Student: The target is a bacterial restriction endonuclease subunit S: MEALHGYPSYRPARVHWLGEIPDHWVEKRGKFFFREIDERSQTGEEELLSVSHTTGVTPRSQKNVTMFKAESYVGHKLARRNDIVINTMWAWMSALGVSRDVGIVSPAYGVYRPLNDTDFIPEYLDYLLRTPMLRYEYICRSTGIRSSRLRLYPDKFLDIAFPCPPREEQERMVAFLRAKDGQVRRLIRSKRRVAELASERLKLATYHAIKSPGASEFRLEVATTLVSLNRAGFAGG

The starting minibinder is: MKKIPPEELLDIAEVALEELDKTGDDLDAAWDRAAEVLRENNPDISEYKVDVTMTAAMLIAKEIQEAR

Here is the predicted structure of the unmutated complex.
Amino acid sequence: MEALHGYPSYRPARVHWLGEIPDHWVEKRGKFFFREIDERSQTGEEELLSVSHTTGVTPRSQKNVTMFKAESYVGHKLARRNDIVINTMWAWMSALGVSRDVGIVSPAYGVYRPLNDTDFIPEYLDYLLRTPMLRYEYICRSTGIRSSRLRLYPDKFLDIAFPCPPREEQERMVAFLRAKDGQVRRLIRSKRRVAELASERLKLATYHAIKSPGASEFRLEVATTLVSLNRAGFAGG
Amino acid sequence: MKKIPPEELLDIAEVALEELDKTGDDLDAAWDRAAEVLRENNPDISEYKVDVTMTAAMLIAKEIQEAR
Repeated sequence: MEALHGYPSYRPARVHWLGEIPDHWVEKRGKFFFREIDERSQTGEEELLSVSHTTGVTPRSQKNVTMFKAESYVGHKLARRNDIVINTMWAWMSALGVSRDVGIVSPAYGVYRPLNDTDFIPEYLDYLLRTPMLRYEYICRSTGIRSSRLRLYPDKFLDIAFPCPPREEQERMVAFLRAKDGQVRRLIRSKRRVAELASERLKLATYHAIKSPGASEFRLEVATTLVSLNRAGFAGG
Repeated sequence: MKKIPPEELLDIAEVALEELDKTGDDLDAAWDRAAEVLRENNPDISEYKVDVTMTAAMLIAKEIQEAR
């Protein structure tokens, strides 16, 4: 967000919540950047990867558990370095990221591979995919059978429009985000600021869910529920 | 028609958040535990309404975690 200033000209992004993006940025659907991968472990002996909504894709650190559980992981999906891994049931919580490591994940997860290595710097892509703004895309595009929990299916993920800055700008944004991450977390520790940030993000999710084409009754009720909380959070009841 | 009060929604989100902290961010465990509390507090609640409420609660819990 803070890295999107100081450019000569801007245009409206196709991703509604992003607002405007610089004119020189590429913006394409995911299917023009990534492909779905369905490679399976034959031994189950690869390192198990953890997919967390707070930390993204990281190796499990329990070595003894890996040794004794290898047979139970036969048929798990293989992820290569720089693959995108998505916990499909929790994508709308940002339980996803770019893996820095080779390993295996649940067969129920989505694995996607960049079509080339020149479009995205992997660390930039990891930041991008885990932004609150793309989380709202995941909320709106996840589907379920009637009142079932939402899943982000491959065709829905690949239909998201992704902004793709020139590589040099991605490098600068990564450097900036690394430097700011620790400082931002320290500054946003007061309970009042926590409540204000939660309220603003909930308003955005509510607005996007209501206005998305094809929004189901379920998503509308979630949005309405969030609006009621936002009002109570400011007024105190 | 019985709507979930905003304060109860916040309480449910806090239950989910506590379970996330306890289990090291196990989203399924957090959902299941908080939904159990929601059903206990609202014996006539439909499963559809549980799903709506829990989806909102998990989004709130995520926002709180990010703000820490």

Tutor: All structures and binding changes here are computed predictions, unconfirmed by measurement.

Student: What happens with tryptophan in place of the binder's Leu59?

Tutor: It is predicted to strengthen binding. From the third helix, leucine touches the target's Trp92 and Ile139. Tryptophan keeps both and reaches Arg135, Tyr136, Ala198 and Leu226, so its broad ring probably fills a pocket that leucine leaves partly empty. This mutant becomes the current lead.

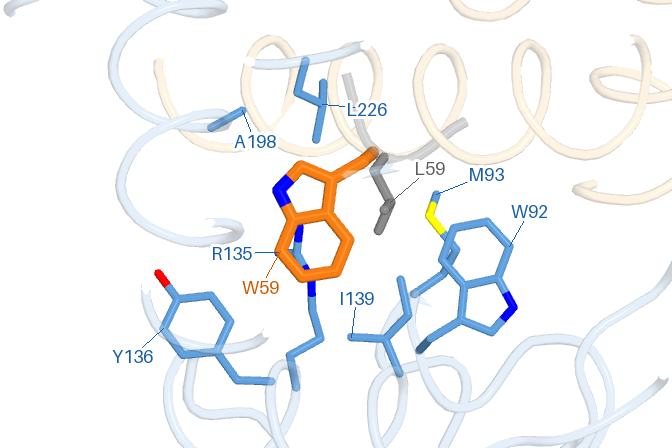
Tryptophan in place of Leu59 among target Trp92, Tyr136 and Ile139, with the old side chain gray, the new one orange and target residues blue. The close-ups each come from a single predicted structure, whose polar contacts are dashed; a bond that most other predictions lack is treated as absent in the text.

Student: And alanine in place of Leu20, glycine for Lys62, lysine for Glu63 and isoleucine for Glu66?

Tutor: The predicted effect is strongly negative, with no reliable bound structure. In the lead, Lys62 hydrogen-bonds to the backbone of target His53, while Glu63 and Glu66 form salt bridges with target Arg135 and Arg201. Removing both acids and putting lysine near those arginines could explain it, though no mutation is isolated.

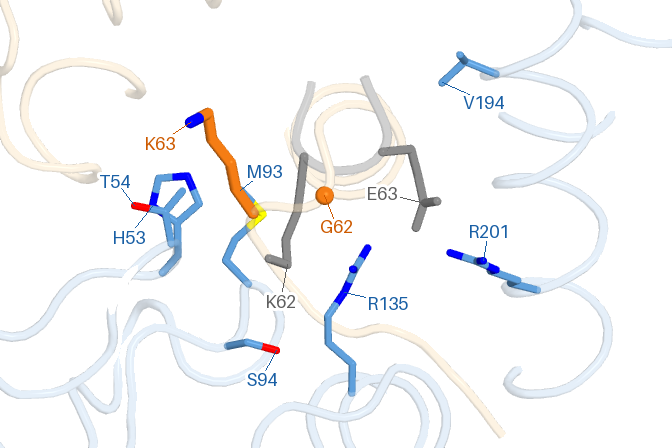
Glycine for Lys62 and lysine for Glu63, overlaid on the lead's pose near target His53, Arg135 and Arg201.

Student: What about arginine in place of Tyr48, leucine for Ile60 and isoleucine for Arg68?

Tutor: Together they are predicted to weaken binding. Arg48 gives up tyrosine's contact with target Phe218 and forms a salt bridge with Glu221. Leu60 trades target Leu226 for Leu202, and Ile68 meets target Val194. These exchanges don't reveal the cause.

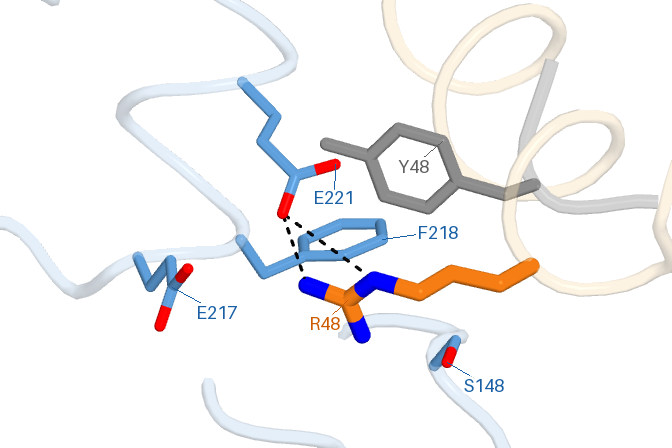
Arginine in place of Tyr48 beside target Phe218 and Glu221.

Student: Suppose we have glutamate in place of Leu27, asparagine for Asp51 and histidine for Gln65?

Tutor: Predicted binding weakens sharply, and no dependable pose emerges. The lead's Leu27, in the second helix, rests against target His53, Trp90 and Met93, where burying a charge may be costly. Asp51 and Gln65 hydrogen-bond to target Ser148 and His53, respectively, so their replacements could also contribute.

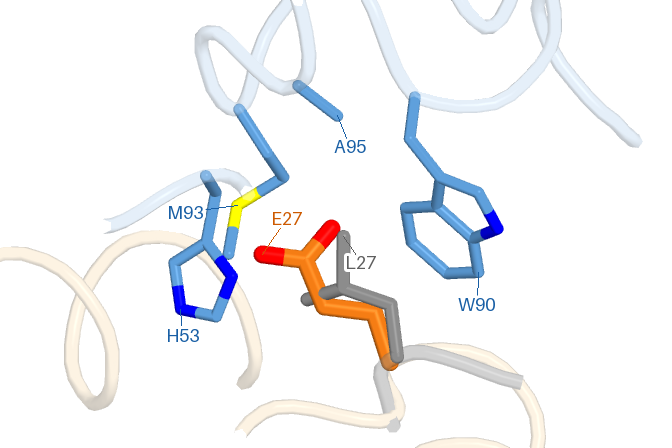
Glutamate in place of Leu27, overlaid on the lead's pose by target His53, Trp90 and Met93.

Student: How does arginine in place of Tyr48 do alone?

Tutor: The predicted effect is neutral. The salt bridge to target Glu221 seems to offset tyrosine's lost hydrogen bond and packing. That points to the mutations at 60 and 68 in the earlier setback. The lead keeps tyrosine.

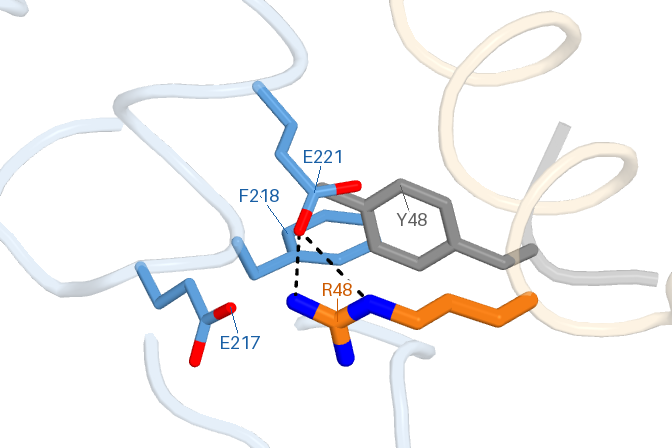
Arginine in place of Tyr48 near target Glu217, Phe218 and Glu221.

Student: And proline in place of both Glu14 and Trp31, glutamine for Asp25 and methionine for Val52?

Tutor: The predicted effect is severely negative, leaving no trustworthy pose. In the lead, Glu14 pairs with target Lys191, Asp25 hydrogen-bonds to target Thr54, Trp31 lies against target Trp90 and Arg149, and Val52 touches target Phe218 and Val222. Proline lacks the backbone hydrogen a helix needs, so the first two helices may also be distorted.

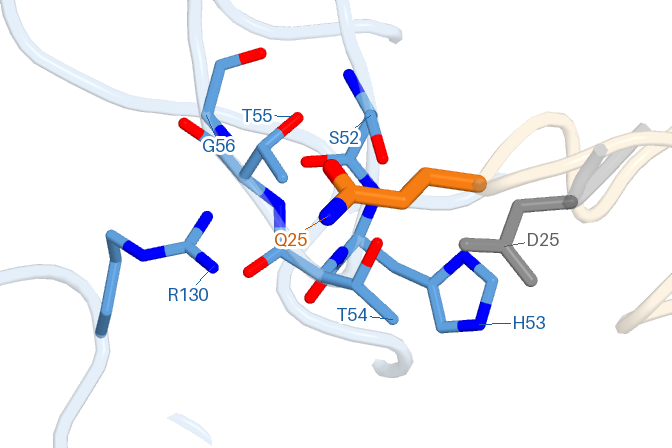
Glutamine in place of Asp25, overlaid on the lead's pose near target His53 and Thr54.

Student: What of isoleucine in place of both Leu10 and Val52, glutamate for Leu27 and glycine for Asp51?

Tutor: They are predicted to weaken binding greatly, and the binder shifts. Glu27 leaves the target's His53, Trp90 and Met93 for Asn87 and Met89. Gly51 loses the hydrogen bond to target Ser148, Ile10 moves from target Leu229 to Phe234, and Ile52 keeps valine's partners. The new charge may drive the shift, but that is an inference.

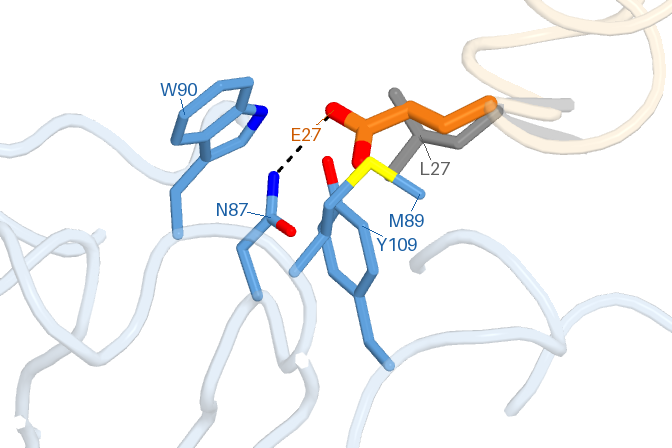
Glutamate in place of Leu27 near target Asn87, Met89 and Trp90, with the old binder laid onto the new pose.

Student: Next, tryptophan in place of Leu20, lysine for Glu40 and serine for Ala67?

Tutor: The predicted effect is positive, making this the current lead. Leu20, in the first helix, only grazes target His53, whereas tryptophan presses against His53 and Met93. The binder's Asp25 and Lys62 also gain hydrogen bonds, while Gln65 loses its own. Position 40 has no lasting target contact and 67 only faint ones, so the added ring is the likeliest contributor, though it is not tested alone.

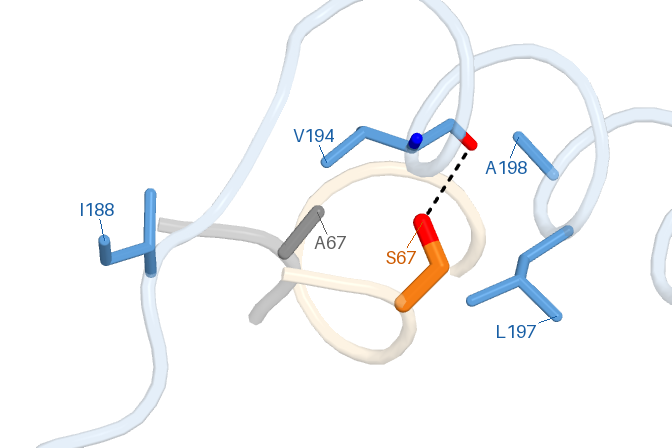
Serine in place of Ala67 near target Val194 and Leu197.

Student: And lysine in place of Glu36?

Tutor: Predicted binding is essentially unchanged. Neither side chain at this second-helix position holds a contact with the target, which probably explains why reversing the charge matters little. The lead keeps glutamate.

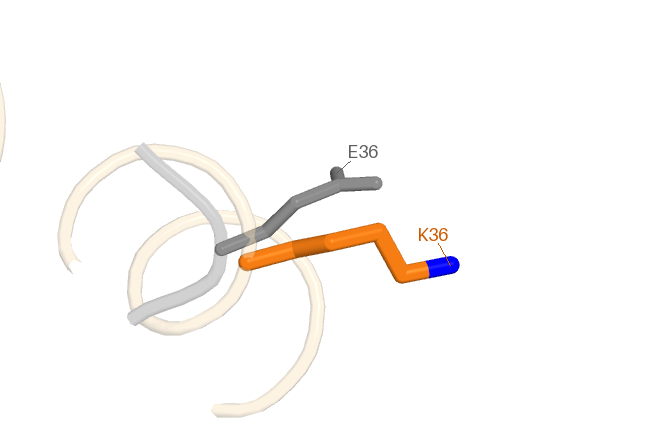
Lysine in place of Glu36, with no target residue close enough to draw.

Student: How about aspartate in place of Pro6, glutamate for Asp21, threonine for Val37 and arginine for Tyr48?

Tutor: This set is predicted to strengthen binding and becomes the current lead. Arg48 again pairs with target Glu221, Asp6 keeps target Leu229 but loses Ala232, and Ser67 settles against target Val194. Positions 21 and 37 have no steady partners. Arg48 alone was neutral earlier, and the contacts don't clearly explain the gain.

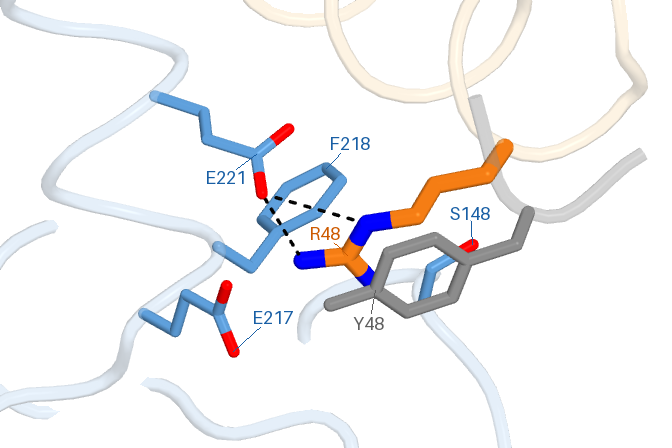
Arginine in place of Tyr48 by target Ser148, Phe218 and Glu221.

Student: What follows from arginine in place of Leu27, phenylalanine for Met58 and alanine for Glu63?

Tutor: A large negative effect is predicted, without a credible pose. The lead's Leu27 and Met58 both nestle against target Trp90 and Met93, where a charge or a rigid ring may fit poorly. Alanine also cannot replace Glu63's salt bridges.

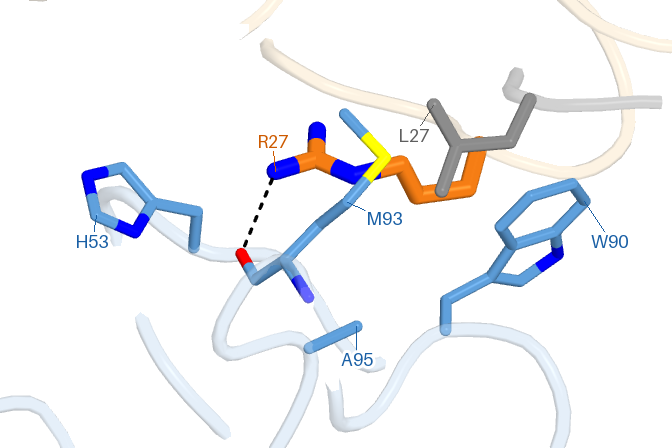
Arginine in place of Leu27 near target His53, Trp90 and Met93.

Student: And glutamine in place of Lys2, isoleucine for Asp51, valine for Ile60 and proline for Glu63?

Tutor: That mutant is predicted to weaken binding. Pro63 loses the salt bridges to target Arg135 and Arg201 and may bend the third helix, and Glu66 loses its bridge too. Ile51 cannot hydrogen-bond to target Ser148, and Val60 exchanges target Ala195 and Leu226 for Phe234. Position 2 stays clear of the target, so those other changes are likelier causes.

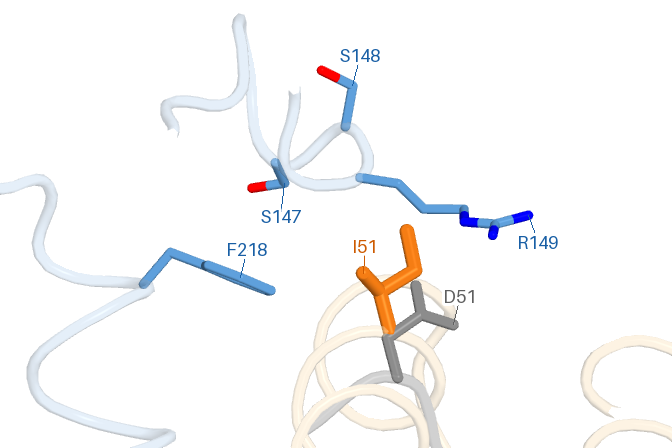
Isoleucine in place of Asp51 beside target Ser148, Arg149 and Phe218.

Student: What about threonine in place of Leu27, valine for Ala56, asparagine for Glu63 and tyrosine for Glu66?

Tutor: Binding is predicted to weaken drastically, and the pose is uncertain. Both acids facing target Arg135 disappear, threonine offers less nonpolar surface than leucine, and valine may crowd target Thr225 and Leu226, where alanine fits. Their shares can't be separated.

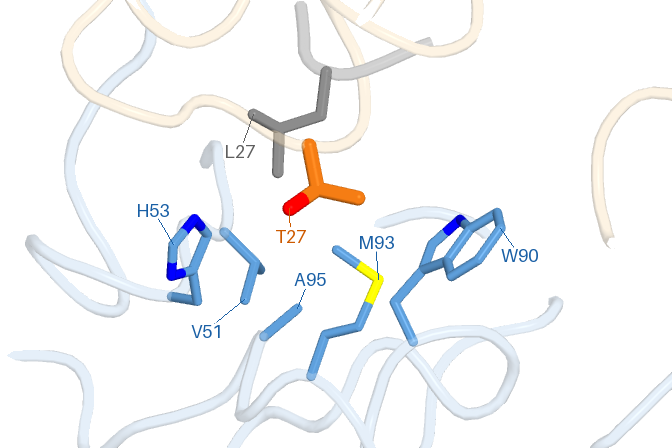
Threonine in place of Leu27 near target His53, Trp90 and Met93.

Student: And glutamate in place of Asp51?

Tutor: The predicted effect is negligible. The longer acid gains a salt bridge with target Arg149 but drops the hydrogen bond to Ser148, apparently an even trade. The lead keeps aspartate.

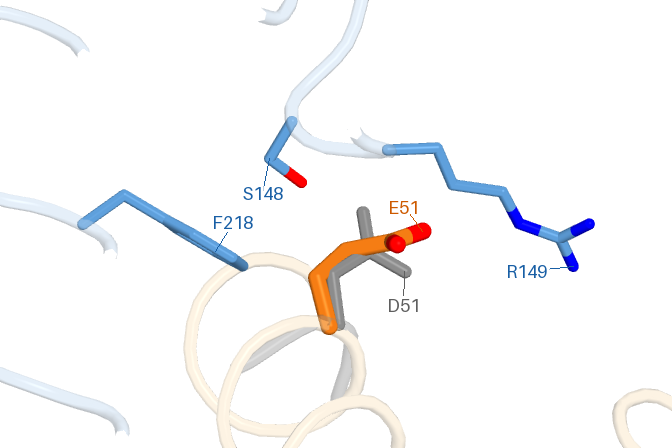
Glutamate in place of Asp51 by target Ser148, Arg149 and Phe218.

Student: What does methionine in place of Leu27 do?

Tutor: The predicted effect is strongly negative. Methionine touches the same target residues, His53, Trp90 and Met93, so the contacts don't explain it. Perhaps leucine's branched shape matters as well as its nonpolar character, which would fit the poor showing of every mutant that replaces it.

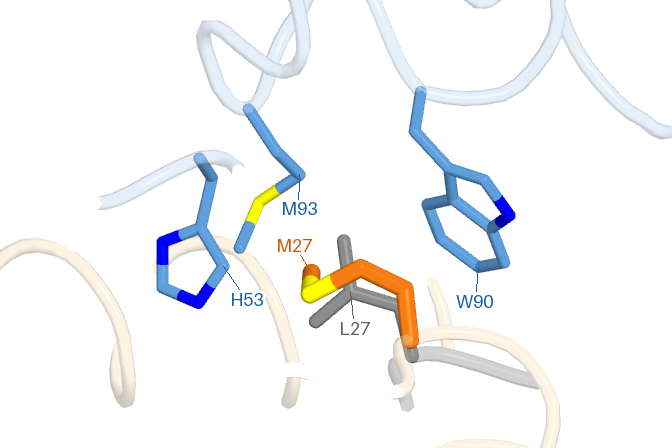
Methionine in place of Leu27 against target His53, Trp90 and Met93.

Student: Which design is best overall?

Tutor: The current lead, with Asp6, Trp20, Glu21, Thr37, Lys40, Arg48, Trp59 and Ser67, is predicted to bind far more strongly than the start: MKKIPDEELLDIAEVALEEWEKTGDDLDAAWDRAAETLRKNNPDISERKVDVTMTAAMWIAKEIQESR

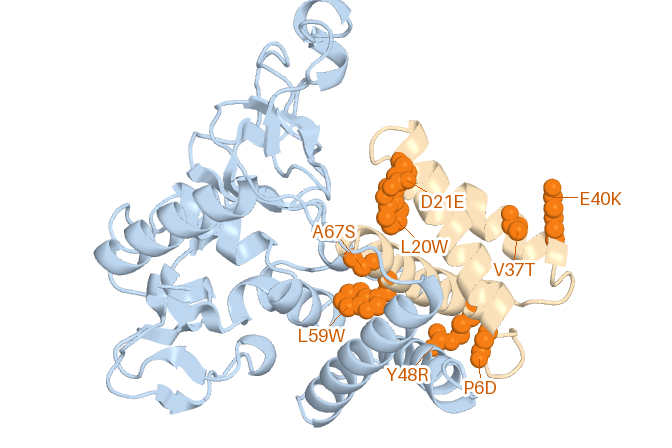
The final complex, with the target pale blue, the binder pale orange and side chains that differ from the start as orange spheres.

Student: So what does this target want from a binder?

Tutor: The predictions favor a nonpolar core with polar partners around it. The clearest evidence, from single mutations, supports tryptophan at binder position 59, against target Trp92, Tyr136 and Ile139, and leucine at 27, against target His53, Trp90 and Met93. The binder's Trp20, Trp31 and Met58 extend that packing, while Val52, Thr55, Ala56 and Ile60 cover the target helix bearing Phe218 and Leu226.

Less directly, they favor acids at 63 and 66 facing the target's arginines, and hydrogen bonds from Asp25 and Lys62 to its His53 loop. Position 51 accepts either acid, 48 tyrosine or arginine, and 36 either charge. They argue against replacing Leu27, even conservatively, and, from combined mutations only, against removing those acids or putting proline inside the helices.